The starting design is an 86-residue minibinder that lays its first helix against a DUF4387 domain-containing protein from Bacillota.

Target: MVKLVEVAKILRSKNAGPFEITLDVLFDDKEIYDQIKNGGVITKEKVAKIYHLSIEDIHHLVYFDQALGIKITMARKISSGSPGDRDVYGAQQHVPLMNLEL

Starting design: HEEFFSEEEEERFRQRVLQFFMLVGDDDEKIEKLTKGLSEEDKRKVARLRDLLRSGDVDEEDIRRIIAQLLKSENFRERIAEVEEN

That helix supplies R14, Q15, L18, Q19, M22 and L23, which lie across the target's strand residues I10, L26 and F64 and its helical Q66 and A67. Farther along the binder, D26 forms a salt bridge with target K14, L53 and V58 meet target F64, and E60 sits near the like-charged target D65.

All structures and outcomes here come from computation, and no affinity has been measured. Each mutant is compared with the reference, the best design up to that point. Mutations always name binder residues.

Q: Binder L18 rests against target Q66 and A67. What does L18T do?

A: It is predicted to be harmless, and the reference stays. Threonine still touches A67 and hydrogen-bonds to Q66, while binder M22 gains contact with target K71. The polar contact may offset the lost nonpolar surface.

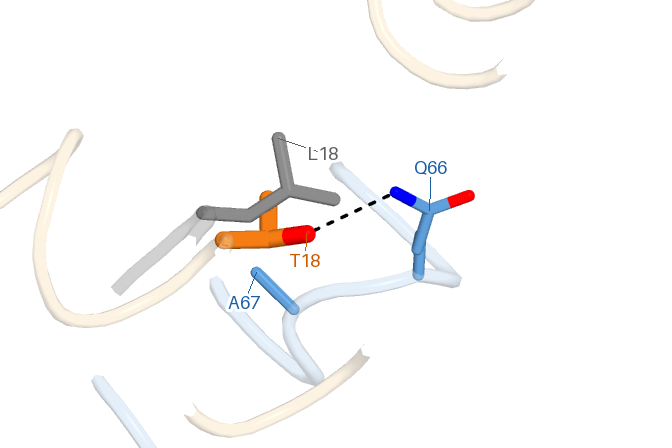
L18T beside target Q66 and A67, with the old side chain gray, the new one orange and target residues blue. Only one of the repeated predictions is pictured each time, with dashes for its possible hydrogen bonds; the text counts only contacts that most of the models share.

Q: Binder Q19 touches target L26 and A67, and hydrogen-bonds to K9 and the backbones of F27 and A67. What happens with Q19L?

A: The mutant is less likely to bind, by the model, and has no reliable placement. Leucine is close to glutamine in size, but its side chain cannot hydrogen-bond, which probably accounts for the loss.

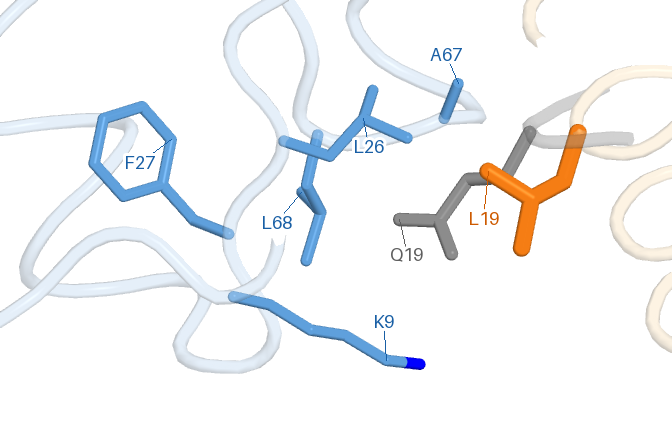
Q19L with target K9, L26, F27, A67 and L68.

Q: And if Q19F puts a ring in place of that hydrogen-bonding amide?

A: Affinity is expected to fall sharply, and the model cannot settle on a pose. Phenylalanine presumably leaves the same polar partners unsatisfied and adds rigid bulk.

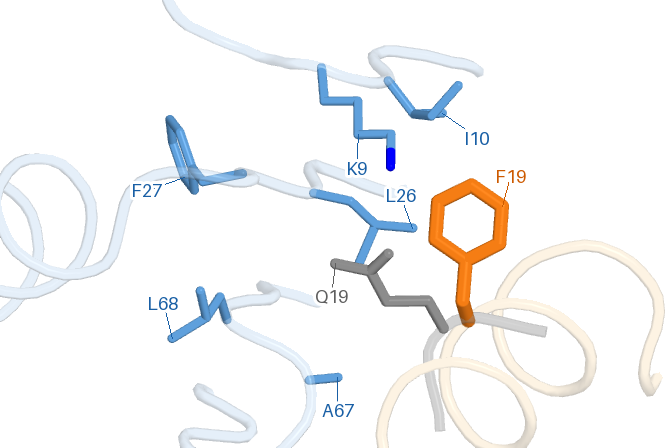
Q19F with target K9, I10, L26, F27, A67 and L68.

Q: Binder G56, in a loop, just grazes target H60 and V62. How does G56M fare?

A: It is predicted to be very harmful, leaving the docking uncertain. The faint original contacts do not explain this. The loop may need a backbone shape that glycine allows, or may lack room for a side chain.

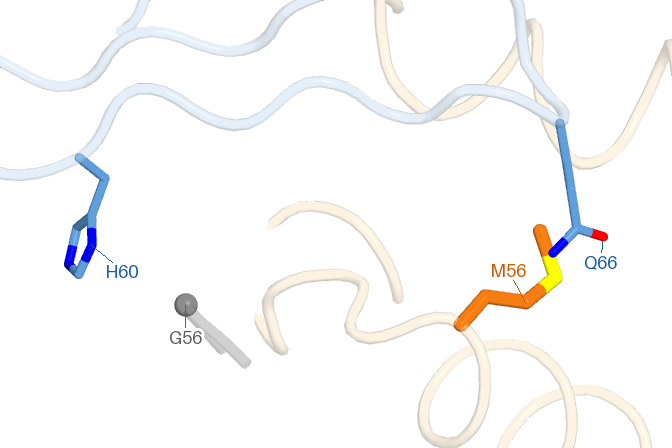
G56M, laid onto the earlier design's pose, with target H60 and Q66.

Q: Binder R14 leans on target Q66 and hydrogen-bonds to it. What comes of R14I?

A: Expected affinity is about the same, so the reference is unchanged. Isoleucine only brushes Q66, and binder Q19 loses its hydrogen bond to target K9. Neither lost bond appears essential.

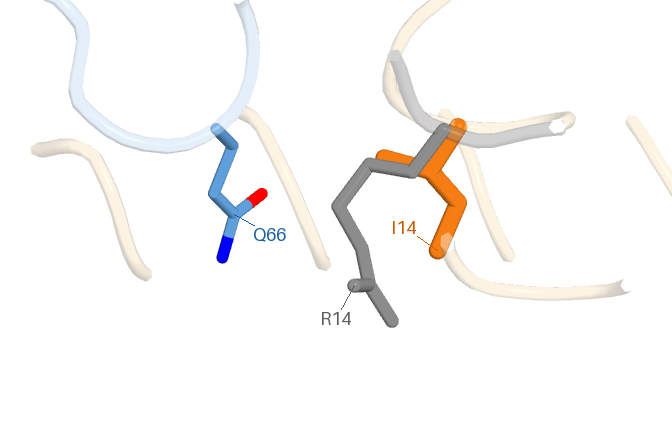
R14I beside target Q66.

Q: Binder Q19 bonds to target K9, F27 and A67, while binder R64 hardly reaches target Q66. What about Q19M+R64N?

A: The pair is predicted to be harmful, and no dependable pose emerges. Methionine's lack of an amide would fit the earlier results at position 19, but R64N may share the responsibility.

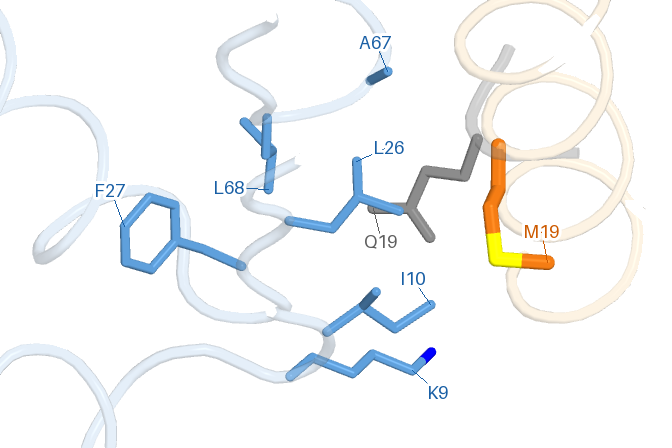
Q19M with target K9, I10, L26, F27, A67 and L68.

Q: Binder I63, in the fourth helix, makes glancing contact with target Q66. Does I63V matter?

A: By the model, this mutant is about as likely to bind as the reference, which stays. Valine skims Q66 in the same way, so the missing methyl group probably contributed little.

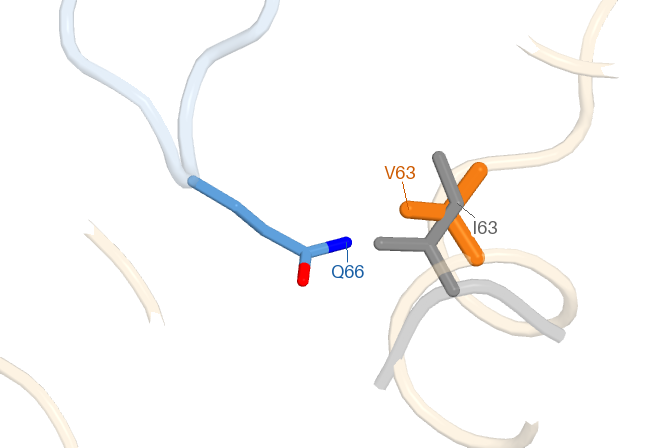
I63V beside target Q66.

Q: Binder M22 nestles against target L26, F64 and G69, and its backbone hydrogen-bonds to K71. What follows from M22N?

A: The mutation is expected to reduce affinity greatly, and the complex is no longer well defined. A short, polar asparagine seems ill suited to this largely nonpolar patch.

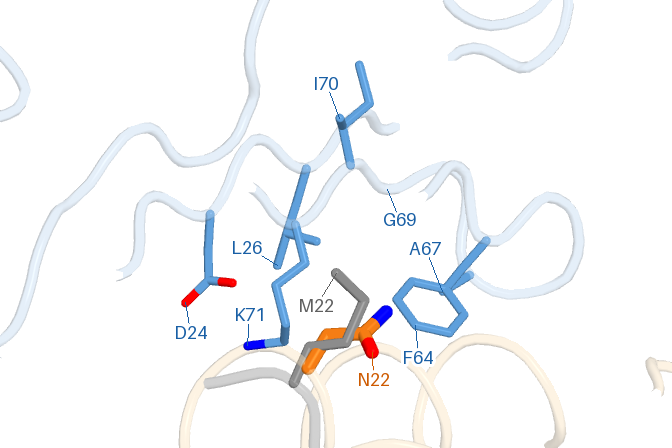
M22N, laid onto the earlier design's pose, with target residues including L26, F64, G69 and K71.

Q: Binder L23 lies against target I10, R12 and L26, with its backbone hydrogen-bonded to R12 and K14. What is the effect of L23W?

A: The model makes it less likely to bind and cannot place it with confidence. Tryptophan offers more nonpolar surface, but its broad ring may not fit where leucine does.

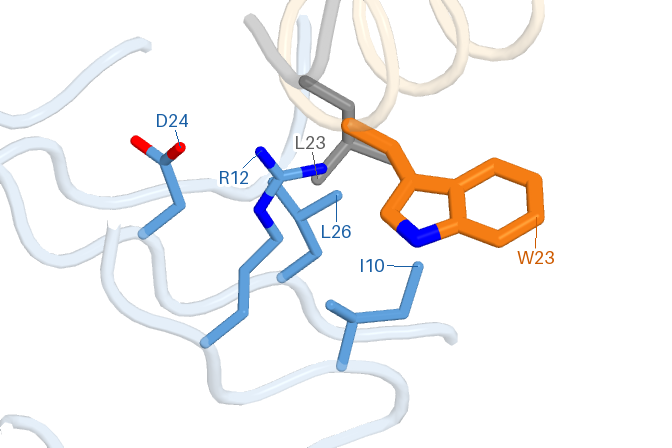
L23W with target I10, R12, D24 and L26.

Q: Return to binder M22 and its patch of target L26, F64 and G69. How does M22T do?

A: It is predicted to be severely harmful, with no trustworthy pose. Threonine probably cannot match methionine's reach, and its branching close to the backbone is also less favorable in a helix.

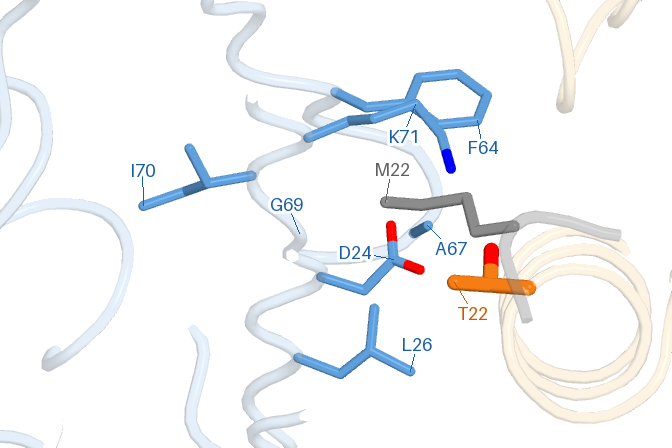
M22T with target residues including L26, F64, G69 and K71.

Q: Binder L53, in the third helix, presses on target F64. What does L53V bring?

A: It is expected to enhance affinity, and this mutant becomes the reference. Valine only grazes target F64 and K71, but binder M22 gains contact with target I70 and K71, and binder E60 with target Q66. The shorter side chain may let its neighbors settle closer.

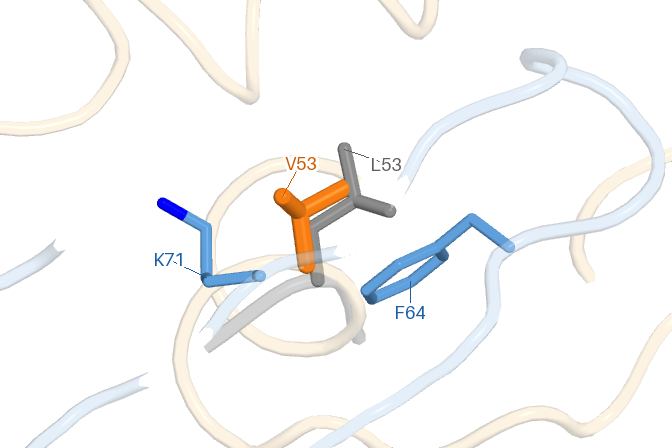
L53V with target F64 and K71.

Q: With V53 in place, binder M22 touches target L26, F64, G69, I70 and K71. What happens with M22H?

A: Binding becomes much less likely, by the model, and the pose is unresolved. Histidine is nearer methionine's size, yet it is polar and rigid, which suggests that size alone is insufficient.

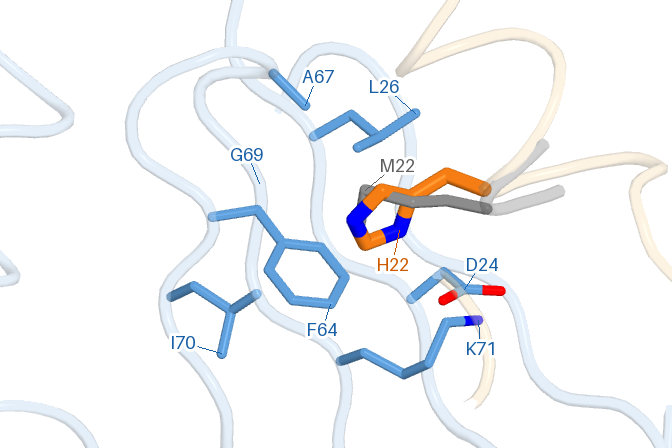
M22H with target residues including L26, F64, G69, I70 and K71.

Q: Binder L23 now meets target I10, D24 and L26, and binder E60 touches target Q66 near the acidic D65. What about L23F+E60M?

A: Together they are predicted to be very harmful, and the model finds no convincing arrangement. Removing the like charge might be useful, while a ring at position 23 might fit poorly, as tryptophan seemed to. The effects cannot be separated.

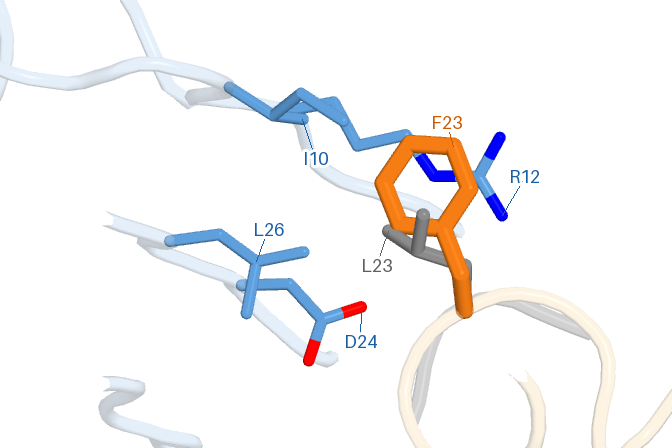
L23F with target I10, R12, D24 and L26.

Q: Binder R14 hydrogen-bonds to target Q66, and binder M22 covers the patch around target L26 and F64. How does R14Y+M22Y fare?

A: A large drop in affinity is expected, with the binder's position left in doubt. M22Y is the likelier cause, since position 14 has tolerated isoleucine and position 22 nothing so far, but neither tyrosine is tested alone.

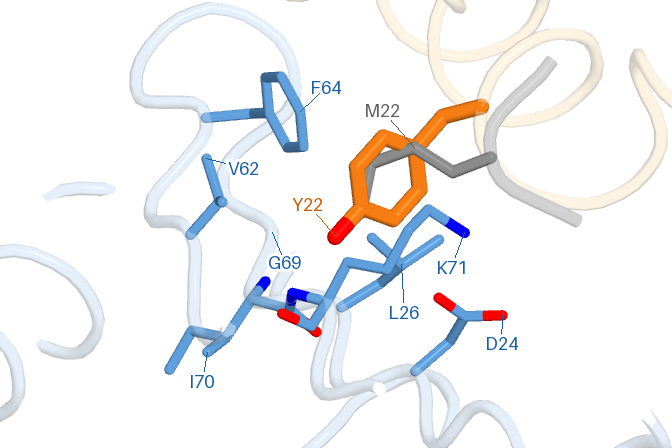
M22Y with target residues including L26, V62, F64 and K71.

Q: Next to binder R14 and its bond to target Q66, binder Q15 rests on target A67 and L68. What comes of R14E+Q15R?

A: The pair is predicted to be helpful and joins L53V in the reference. E14 makes no lasting contact, while R15 keeps A67 and L68 and hydrogen-bonds to the backbone of Q66. Binder L18 and E60 gain contact with target F64, and binder V58 with target V62. Meanwhile binder Q19 loses its bonds to target K9 and F27, and binder M22 leaves target I70. Moving the arginine along may seat the helix better, though neither mutation can be credited alone.

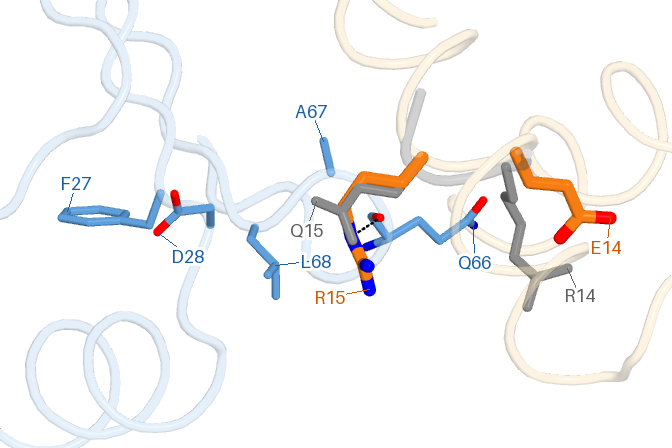
R14E+Q15R with target F27, D28, Q66, A67 and L68.

Q: Binder L18 now contacts target F64, Q66 and A67. What does L18M do?

A: It is expected to reduce affinity. Methionine touches the same residues, so the contacts offer no explanation. Since threonine was tolerated in the starting design, the site may prefer a compact side chain.

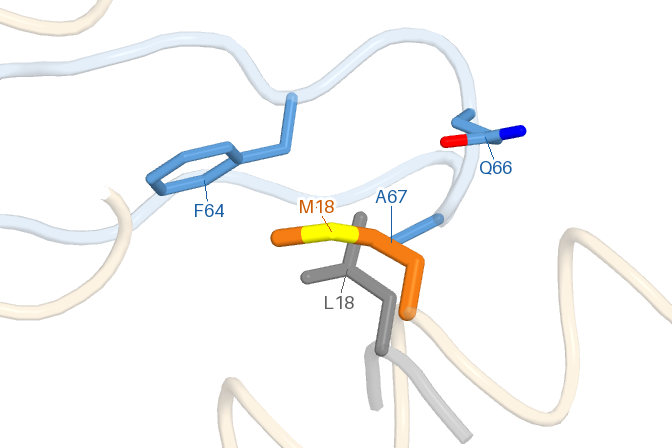
L18M with target F64, Q66 and A67.

Q: In this reference, binder L23 lies against target I10, R12, D24 and L26. What is the effect of L23Q?

A: The mutant is far less likely to bind, by the model. Glutamine hydrogen-bonds to R12 and keeps both the L26 contact and the backbone bond to target K14, but it loses I10 and D24. The new bond apparently cannot replace leucine's nonpolar fit.

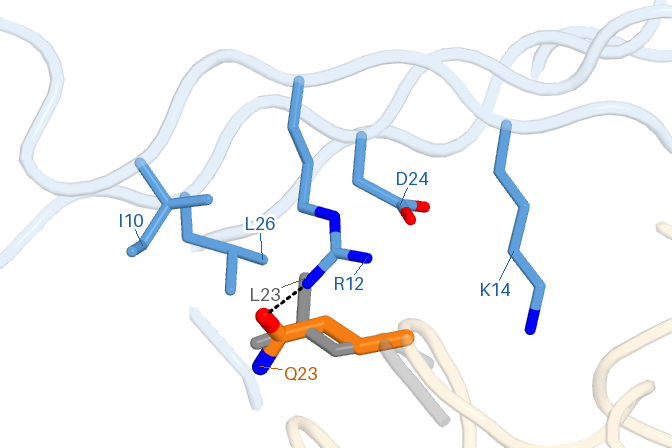
L23Q with target I10, R12, K14, D24 and L26.

Q: Binder M22 sits against target L26, F64, G69 and the positively charged K71. What follows from M22E?

A: The prediction is that it is strongly harmful, and no pose can be trusted. Although glutamate could in principle pair with lysine, burying a charge beside L26 and F64 probably costs more than that would return.

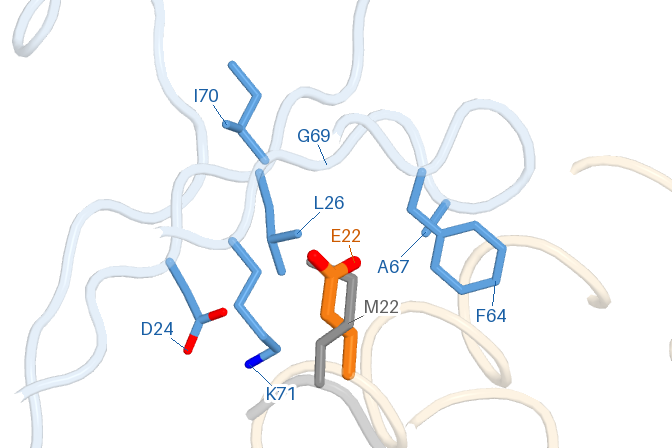
M22E with target residues including D24, L26, F64 and K71.

Q: Binder E84, in the fifth helix, has no consistent contact with the target. Does E84M matter?

A: It is predicted to be helpful and is carried forward. Methionine makes no consistent contact either, so the interface does not explain the gain. An effect on the binder's own helix or charge is possible.

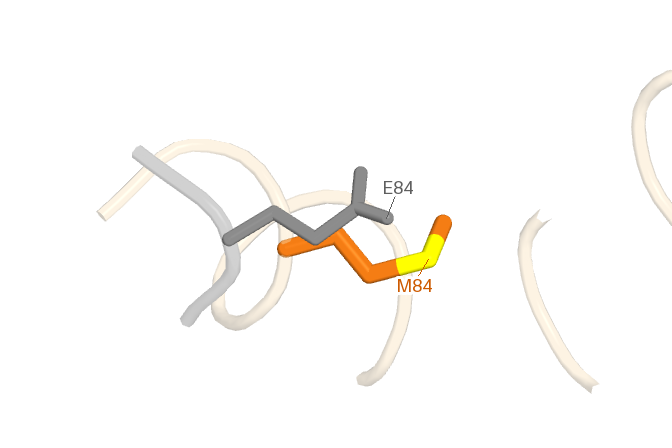
E84M, with no target residue close enough to be drawn.

The best design overall is R14E+Q15R+L53V+E84M. By the model, it is far more likely to bind than the starting design, and its interface is confidently predicted.

Final design: HEEFFSEEEEERFERRVLQFFMLVGDDDEKIEKLTKGLSEEDKRKVARLRDLVRSGDVDEEDIRRIIAQLLKSENFRERIAEVMEN

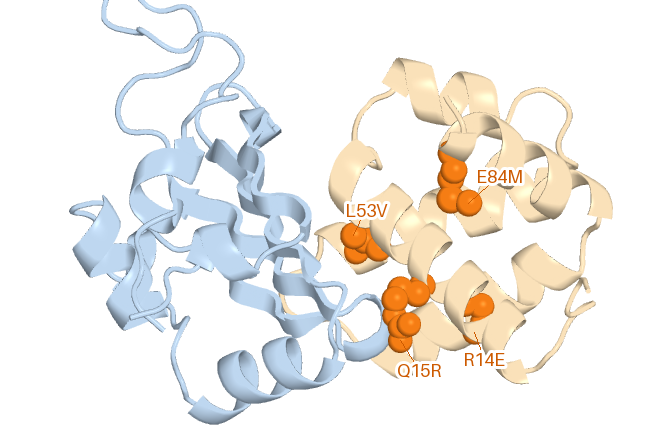
The final complex, with the target pale blue, the binder pale orange and the side chains that differ from the start shown as orange spheres.

The predictions favor a binder whose first helix combines a close nonpolar fit with hydrogen bonds to the target's backbone. Position 22 does best with flexible, nonpolar methionine against target L26, F64, G69 and K71, and position 23 with leucine against target I10, D24 and L26. Position 19 favors glutamine, whose bond to the backbone of target A67 persists. Position 18 suits a compact residue such as leucine, and arginine at 15, paired with glutamate at 14, reaches the backbone of target Q66.

Around that helix, the model favors valine at 53 and glycine at 56, with binder V58, E60 and I63 gathered around target F64. It also prefers methionine at 84, for no evident interface reason. The changes to avoid, by these predictions, are short, charged or ring-bearing residues at 22, rings or a polar amide at 23, nonpolar replacements at 19, and methionine at 18 or 56.